Shaping a minibinder for an SUI1 homolog

A lone tryptophan sits in a loop of the target, the protein translation factor SUI1 homolog from the TACK group, with an arginine beside it and lysines on nearby strands. A 75-residue minibinder is modelled against this site. All structures and outcomes below are computed predictions, not measurements.

Target sequence: MVGIEEALGERIKPFDEKEVFEELSKEEQVITIRLETTRWDKQLTIIEGINPKEVNLAELAKKLKTYCACGGTVKNNAIMLQGDHRHKVYDYLTKNGFSKSSITII

Starting binder: GIEDLAREVVDLSYRPVSDVTFDRFVRRLQEFNGGVTEEQADELMKRYQDFIFENKVDSEEERVKAAIYFLRLLQ

This is the structural model for those sequences.
Amino acid sequence: MVGIEEALGERIKPFDEKEVFEELSKEEQVITIRLETTRWDKQLTIIEGINPKEVNLAELAKKLKTYCACGGTVKNNAIMLQGDHRHKVYDYLTKNGFSKSSITII
Amino acid sequence: GIEDLAREVVDLSYRPVSDVTFDRFVRRLQEFNGGVTEEQADELMKRYQDFIFENKVDSEEERVKAAIYFLRLLQ
Repeated sequence: MVGIEEALGERIKPFDEKEVFEELSKEEQVITIRLETTRWDKQLTIIEGINPKEVNLAELAKKLKTYCACGGTVKNNAIMLQGDHRHKVYDYLTKNGFSKSSITII
Repeated sequence: GIEDLAREVVDLSYRPVSDVTFDRFVRRLQEFNGGVTEEQADELMKRYQDFIFENKVDSEEERVKAAIYFLRLLQ
């Protein structure tokens, strides 16, 4: 788990304007974390609304899979995780530069 | 082949119930193994997902291997 410096970590160091703009861009996203069910009654956590031009979704998905200890993939600019991990995802995102006001759990 | 079908089993495990791809998967199973019914395809997927969840199979490679195992039960 990243510490406070690493939660904003690549961002706490003496900053430049590009890094600040990237943080502000994350705060402007409308991100939903919702729960769905497969046809066979298993739960999926689906994360939508993250701009793939501003965030590398494959890398974020890899970090979320590790943090939540689950399987997952990226499809149609959404991250899909097996299981109900809505709260862990929220915790991870808010610790890693996403504003709480940008995220809705459904 | 069986590996392509196994990858589709893994893919379906990430799709919400509102996704319509299951009917296409059933047709592909029937082309591969002509006697398979929709009920058998449903049972395969249910058993696959139960196995993956109960044994906490996180590796994509191991998920594909598990899917192959269940696909072979239809033969």

The starting binder is the first working design. Its L12, F22, M45, K46 and Q49 surround target W40, while its acidic side chains form salt bridges with target R39, K42 and K75.

Given F22Y/D42I/K46L, the model expects greatly diminished binding. All three original residues contact target W40, and binder D42 both hydrogen-bonds to it and pairs with target R39. Isoleucine can do neither, a plausible cost, but the variant cannot be placed reliably enough to tell.

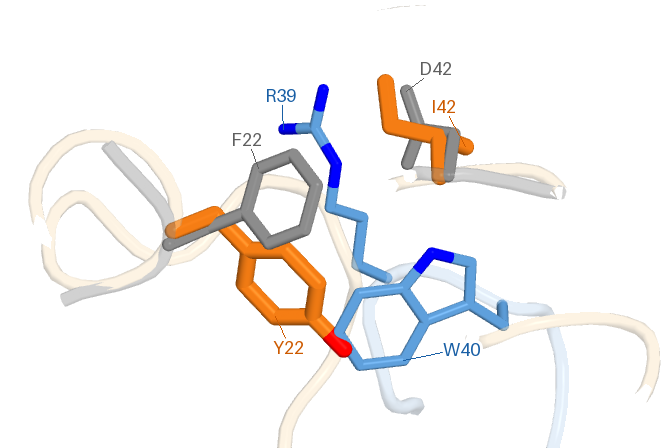
D42I and F22Y are laid onto the earlier pose beside target R39 and W40, with old side chains gray, new ones orange and target residues blue. Only one of the repeated predictions is pictured each time, with dashes for its possible hydrogen bonds; the discussion ignores those that don't recur across predictions.

Should the binder carry P16D/F22A, its predicted affinity falls. Binder P16 originally rests against target E36, and binder F22 against target R39 and W40. The new arrangement is uncertain, but aspartate may repel the glutamate, and alanine offers far less surface than a ring.

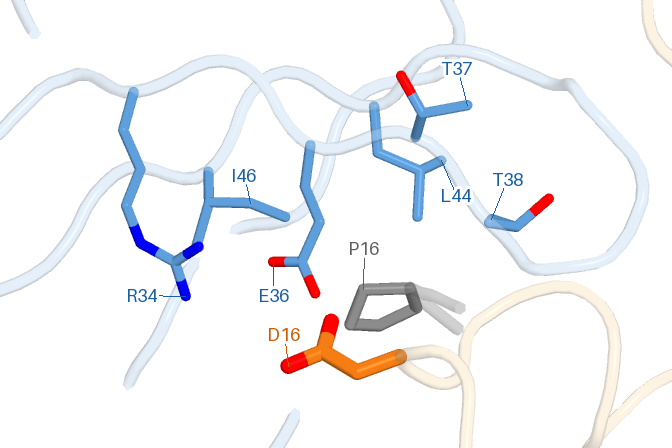
P16D is shown with target E36, T37, T38 and their neighbours.

R15L/F22L seems to leave modelled affinity about intact. Leucine at binder position 22 still lies against target R39 and W40, suggesting that an aromatic ring is dispensable there. Position 15 only grazes the target with either residue, and binder E38 loses its salt bridge to target R39. Neither edit is kept.

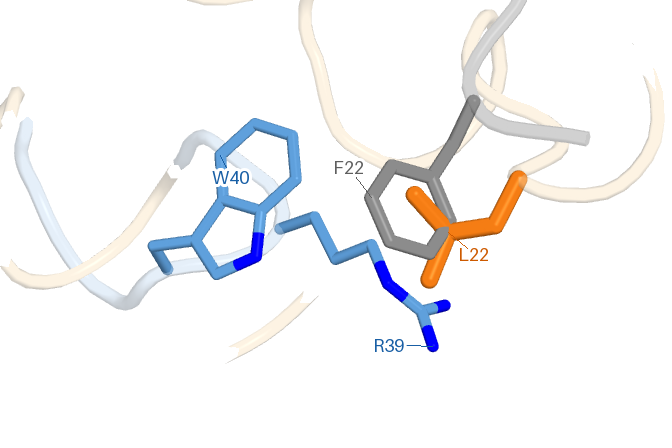
F22L is shown with target R39 and W40.

In predicted binding, the R15E/R63K design is essentially unchanged. Reversing the charge at loop position 15 creates a salt bridge to target K75, while K63, in the binder's fourth helix, merely brushes target G72. Binder D19 and D58 also gain bridges, to target R39 and K65. These bring no net benefit, perhaps because exposed charges are already well satisfied by water. The starting binder remains the working design.

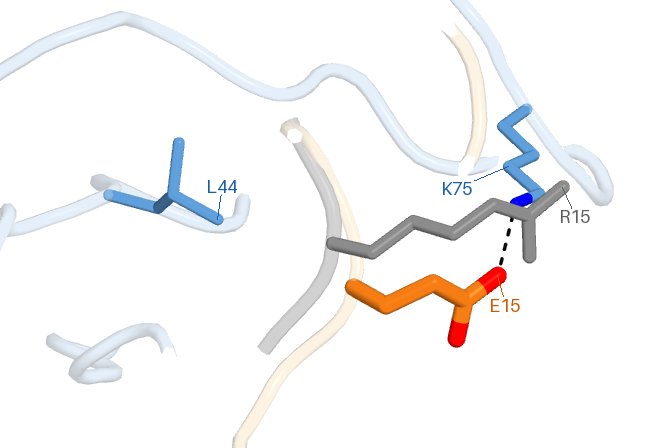
R15E is shown with target L44 and K75.

Given I52V/K56G, the model expects improved binding. Neither new residue holds a steady target contact, but nearby binder D58 now settles against target G71 and hydrogen-bonds to its backbone. Glycine permits unusual backbone angles and may let the loop after the third helix approach the target, although the smaller valine could also contribute. Both edits enter the working design.

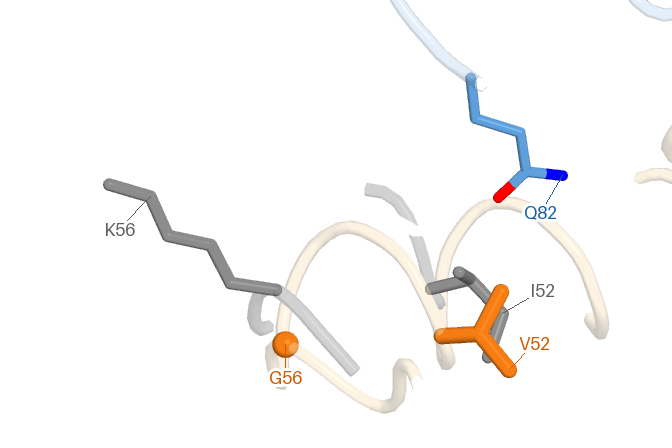
I52V and K56G are shown with target Q82.

Should the binder carry R15L/F22E, its computed affinity drops. Binder L15 replaces a like-charge encounter with nonpolar contact at target K75. Binder E22 forms a salt bridge with target R39 but gives up target W40, and binder D58 leaves target G71. Since R15L was tolerated earlier alongside F22L, the lost hydrophobic contact at position 22 is the likelier cause.

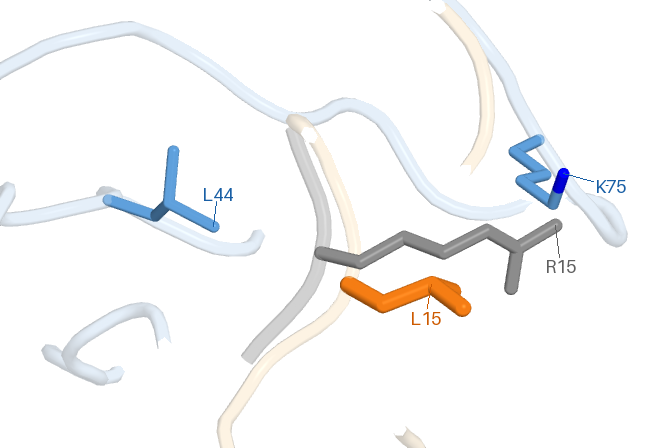
R15L is shown with target L44 and K75.

Q49E/R63L appears to enhance predicted affinity. In the binder's third helix, E49 retains the hydrogen bond to target T38 and fits against T38, W40 and K42, where a negative charge may suit the lysine. Binder L63 gives up a hydrogen bond to target Q82. Meanwhile, target R39 exchanges its salt bridges with binder E38 and D42 for one with D19. The two edits cannot be credited separately, and both join the working design.

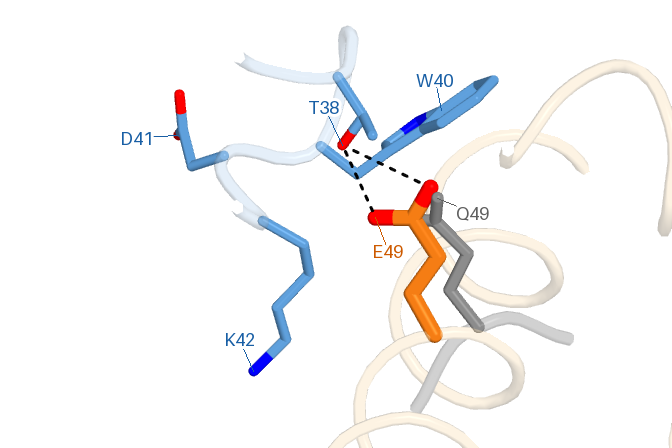
Q49E is shown with target T38, W40, D41 and K42.

In modelled binding, the E49I/V52D design is severely impaired. Isoleucine still touches target W40 and K42 but cannot hydrogen-bond to T38. Binder D52 gains a hydrogen bond to target Q82, yet binder F53 loses contact with target L44, and the backbone bond between binder V57 and target G71 disappears. These losses apparently outweigh the gain.

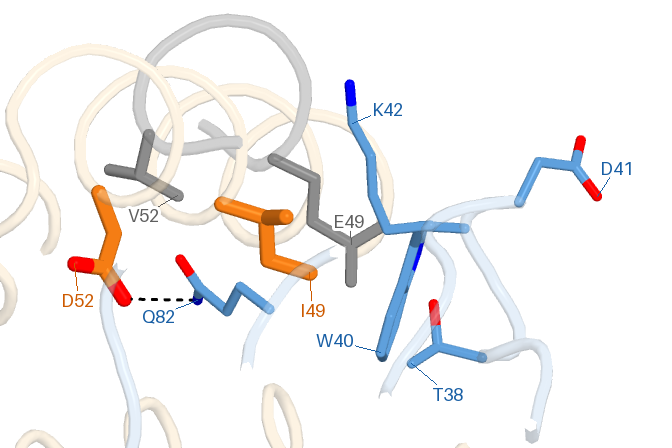
E49I and V52D are shown with target T38, W40, K42 and Q82.

Given D11Y/S13H, the model expects much weaker binding. D11, in the binder's first helix, pairs with target K75, and binder S13 lies lightly against target T38, L44 and Q82. Neither replacement makes a steady contact, and hydrogen bonds to the backbone of target G71 and G72 are lost. Both the missing charge and the added bulk could be responsible.

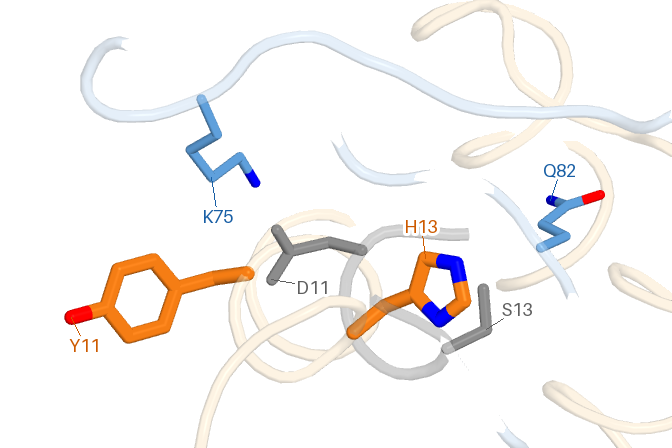
D11Y and S13H are shown with target K75 and Q82.

Should the binder carry D42P/V57L, its predicted affinity falls sharply. In the working design, binder D42 hydrogen-bonds to target W40, and binder V57 bonds backbone to backbone with target G71. The variant has no dependable placement. Proline is a reasonable suspect, since it removes the bonding side chain and tends to disrupt a helix.

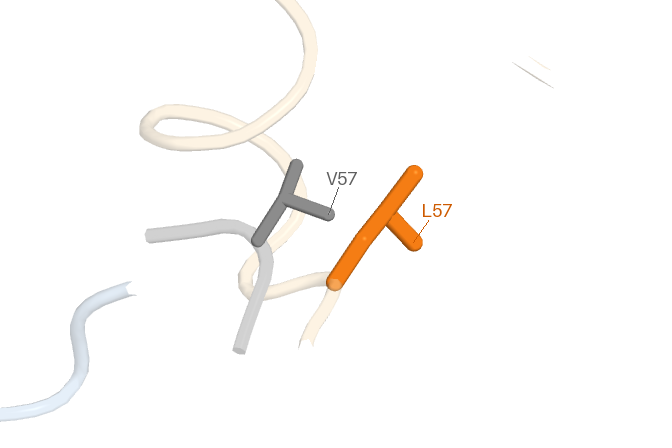
V57L is shown, with no target residue near enough to draw.

R15I/D19F seems to diminish computed affinity greatly. Binder R15 only skims target L44, whereas D19, in the binder's second helix, forms a salt bridge with target R39. Phenylalanine cannot replace that charge, and a branched isoleucine might strain the loop, but the modelled complex is too uncertain to confirm either idea.

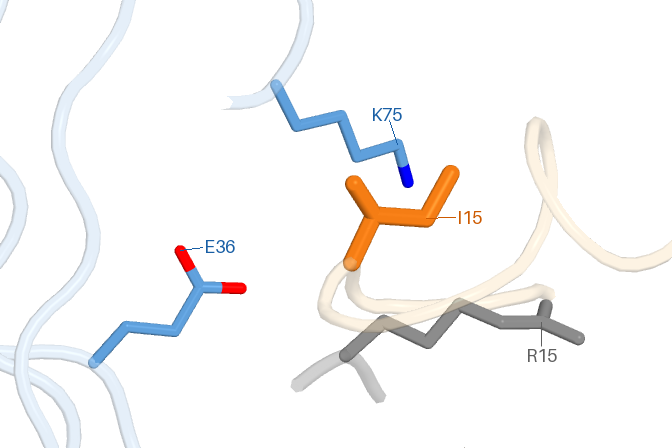
R15I is shown with target E36 and K75.

In predicted binding, the D19P/K46G design is heavily impaired. Target R39 loses both its salt bridge with binder position 19 and its hydrogen bond to the backbone of binder V17, though it regains binder D42 as a partner. Binder position 46 has only slight contact with target W40 before and after. Glycine there may nevertheless destabilize the third helix.

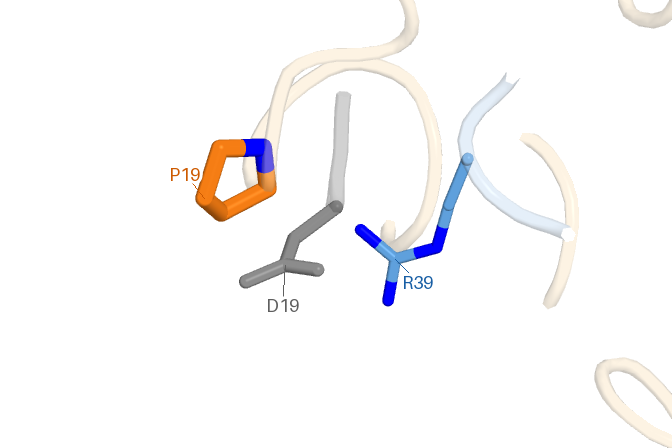
D19P is shown with target R39.

Given K46L/G56S, the model expects diminished binding. Locally, both edits add something: binder L46 leans on target W40, and binder S56 hydrogen-bonds to the backbone of target A69. Elsewhere, however, binder V17 loses its backbone bond to target R39 and its contact with W40, so the local gains may come at the expense of the wider fit.

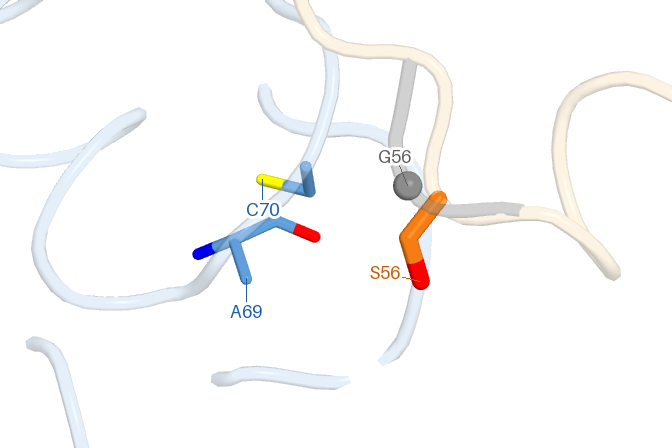
G56S is shown with target A69 and C70.

Should the binder carry S13H/E49Y/F53Y, its expected affinity drops steeply. Beforehand, binder E49 hydrogen-bonds to target T38, and binder F53 covers target K42, L44 and Q82, with binder S13 at the edge of the same patch. Enlarging all three may crowd this surface, though no trustworthy arrangement emerges to show it.

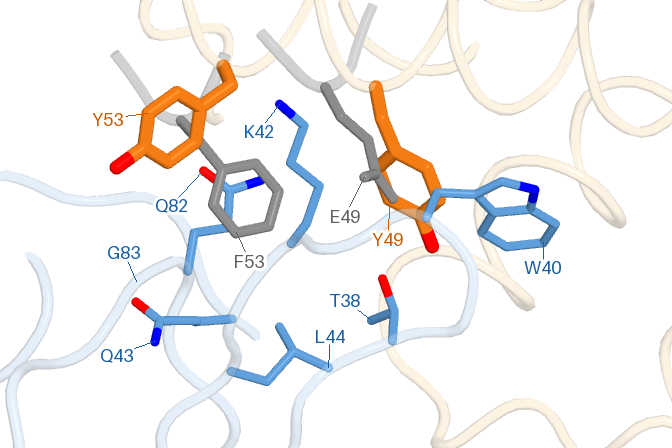
E49Y and F53Y are shown with target T38, W40, K42, L44 and Q82.

S13A/Y14F/V64I appears to enhance modelled affinity. The binder shifts on the target. Lacking tyrosine's hydroxyl, its F14 makes no hydrogen bond to target G72 and lies against T73, K75 and M80. Target K75 trades its salt bridge with binder D11 for hydrogen bonds to the backbone of binder V10, D11 and A13, while binder R15 pairs its backbone with that of target R39. Binder I64 has no steady contact, so the less polar loop probably drives the change, although no edit is tested alone. All three enter the working design.

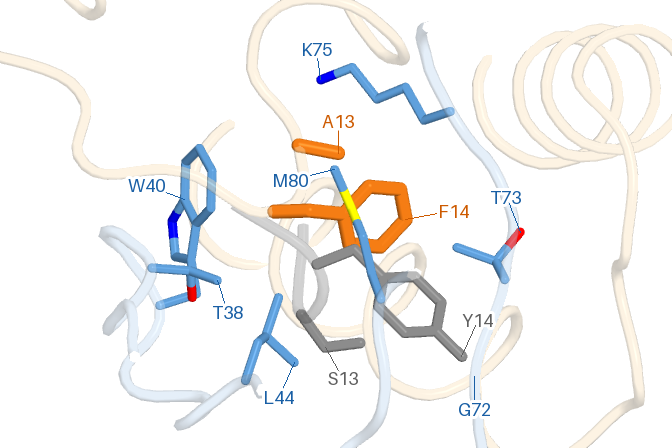
S13A and Y14F are shown with target G72, T73, K75, M80 and nearby residues.

In predicted binding, the F53D/G56S design is strongly impaired. The ring of binder F53 spans target K42, L44, G72, T73 and Q82, whereas aspartate offers only a salt bridge to K42. Binder S56 makes glancing contacts, the binder shifts, and the backbone bonds to target K75 vanish. A charge pair seems a poor substitute for broad packing, though serine may share the blame.

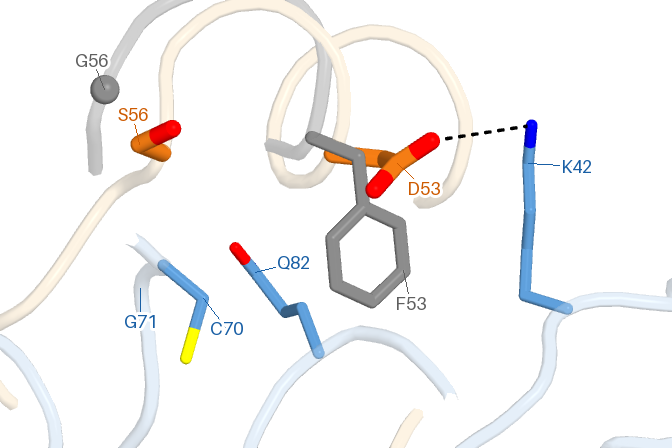
F53D and G56S are shown with target K42, C70, G71 and Q82, with the old binder laid onto the new pose.

The best design overall carries S13A/Y14F/Q49E/I52V/K56G/R63L/V64I and is predicted to bind far better than the starting binder, through a confidently modelled interface.

Final binder: GIEDLAREVVDLAFRPVSDVTFDRFVRRLQEFNGGVTEEQADELMKRYEDFVFENGVDSEEELIKAAIYFLRLLQ

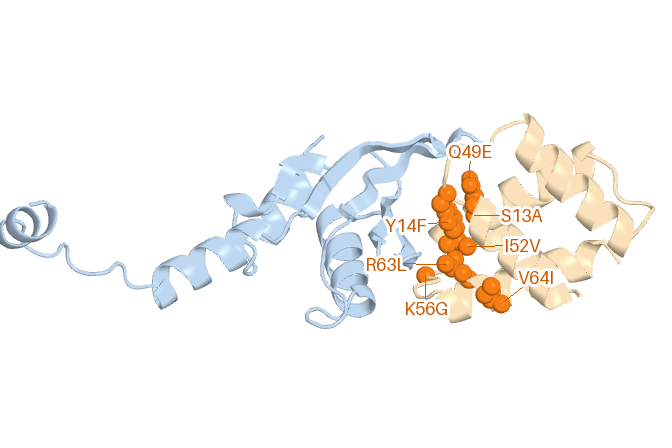
The whole final complex shows the target in pale blue, the binder in pale orange and the side chains that differ from the start as orange spheres.

The predictions favor a binder that surrounds target W40 with hydrocarbon surface, here from binder F22, M45 and K46, and offers it a hydrogen-bond partner in binder D42. Position 22 seems to need a sizeable hydrophobic residue, either phenylalanine or leucine. Around this centre, acidic side chains suit particular partners: binder D19 for target R39, binder E49 for target T38, binder D50 for target K42 and binder D58 for target K65.

Across the target's strands, the predictions favor phenylalanine at binder positions 14 and 53, a small residue at 13, and backbone groups free to receive target K75. Glycine is the preferred residue at binder loop position 56. Because the edits come in groups, the cautions are inferences: avoid bulk at binder position 13, hydrophobic replacements at 19, 42 and 49, proline or glycine within the third helix, and salt bridges bought at the price of hydrophobic packing.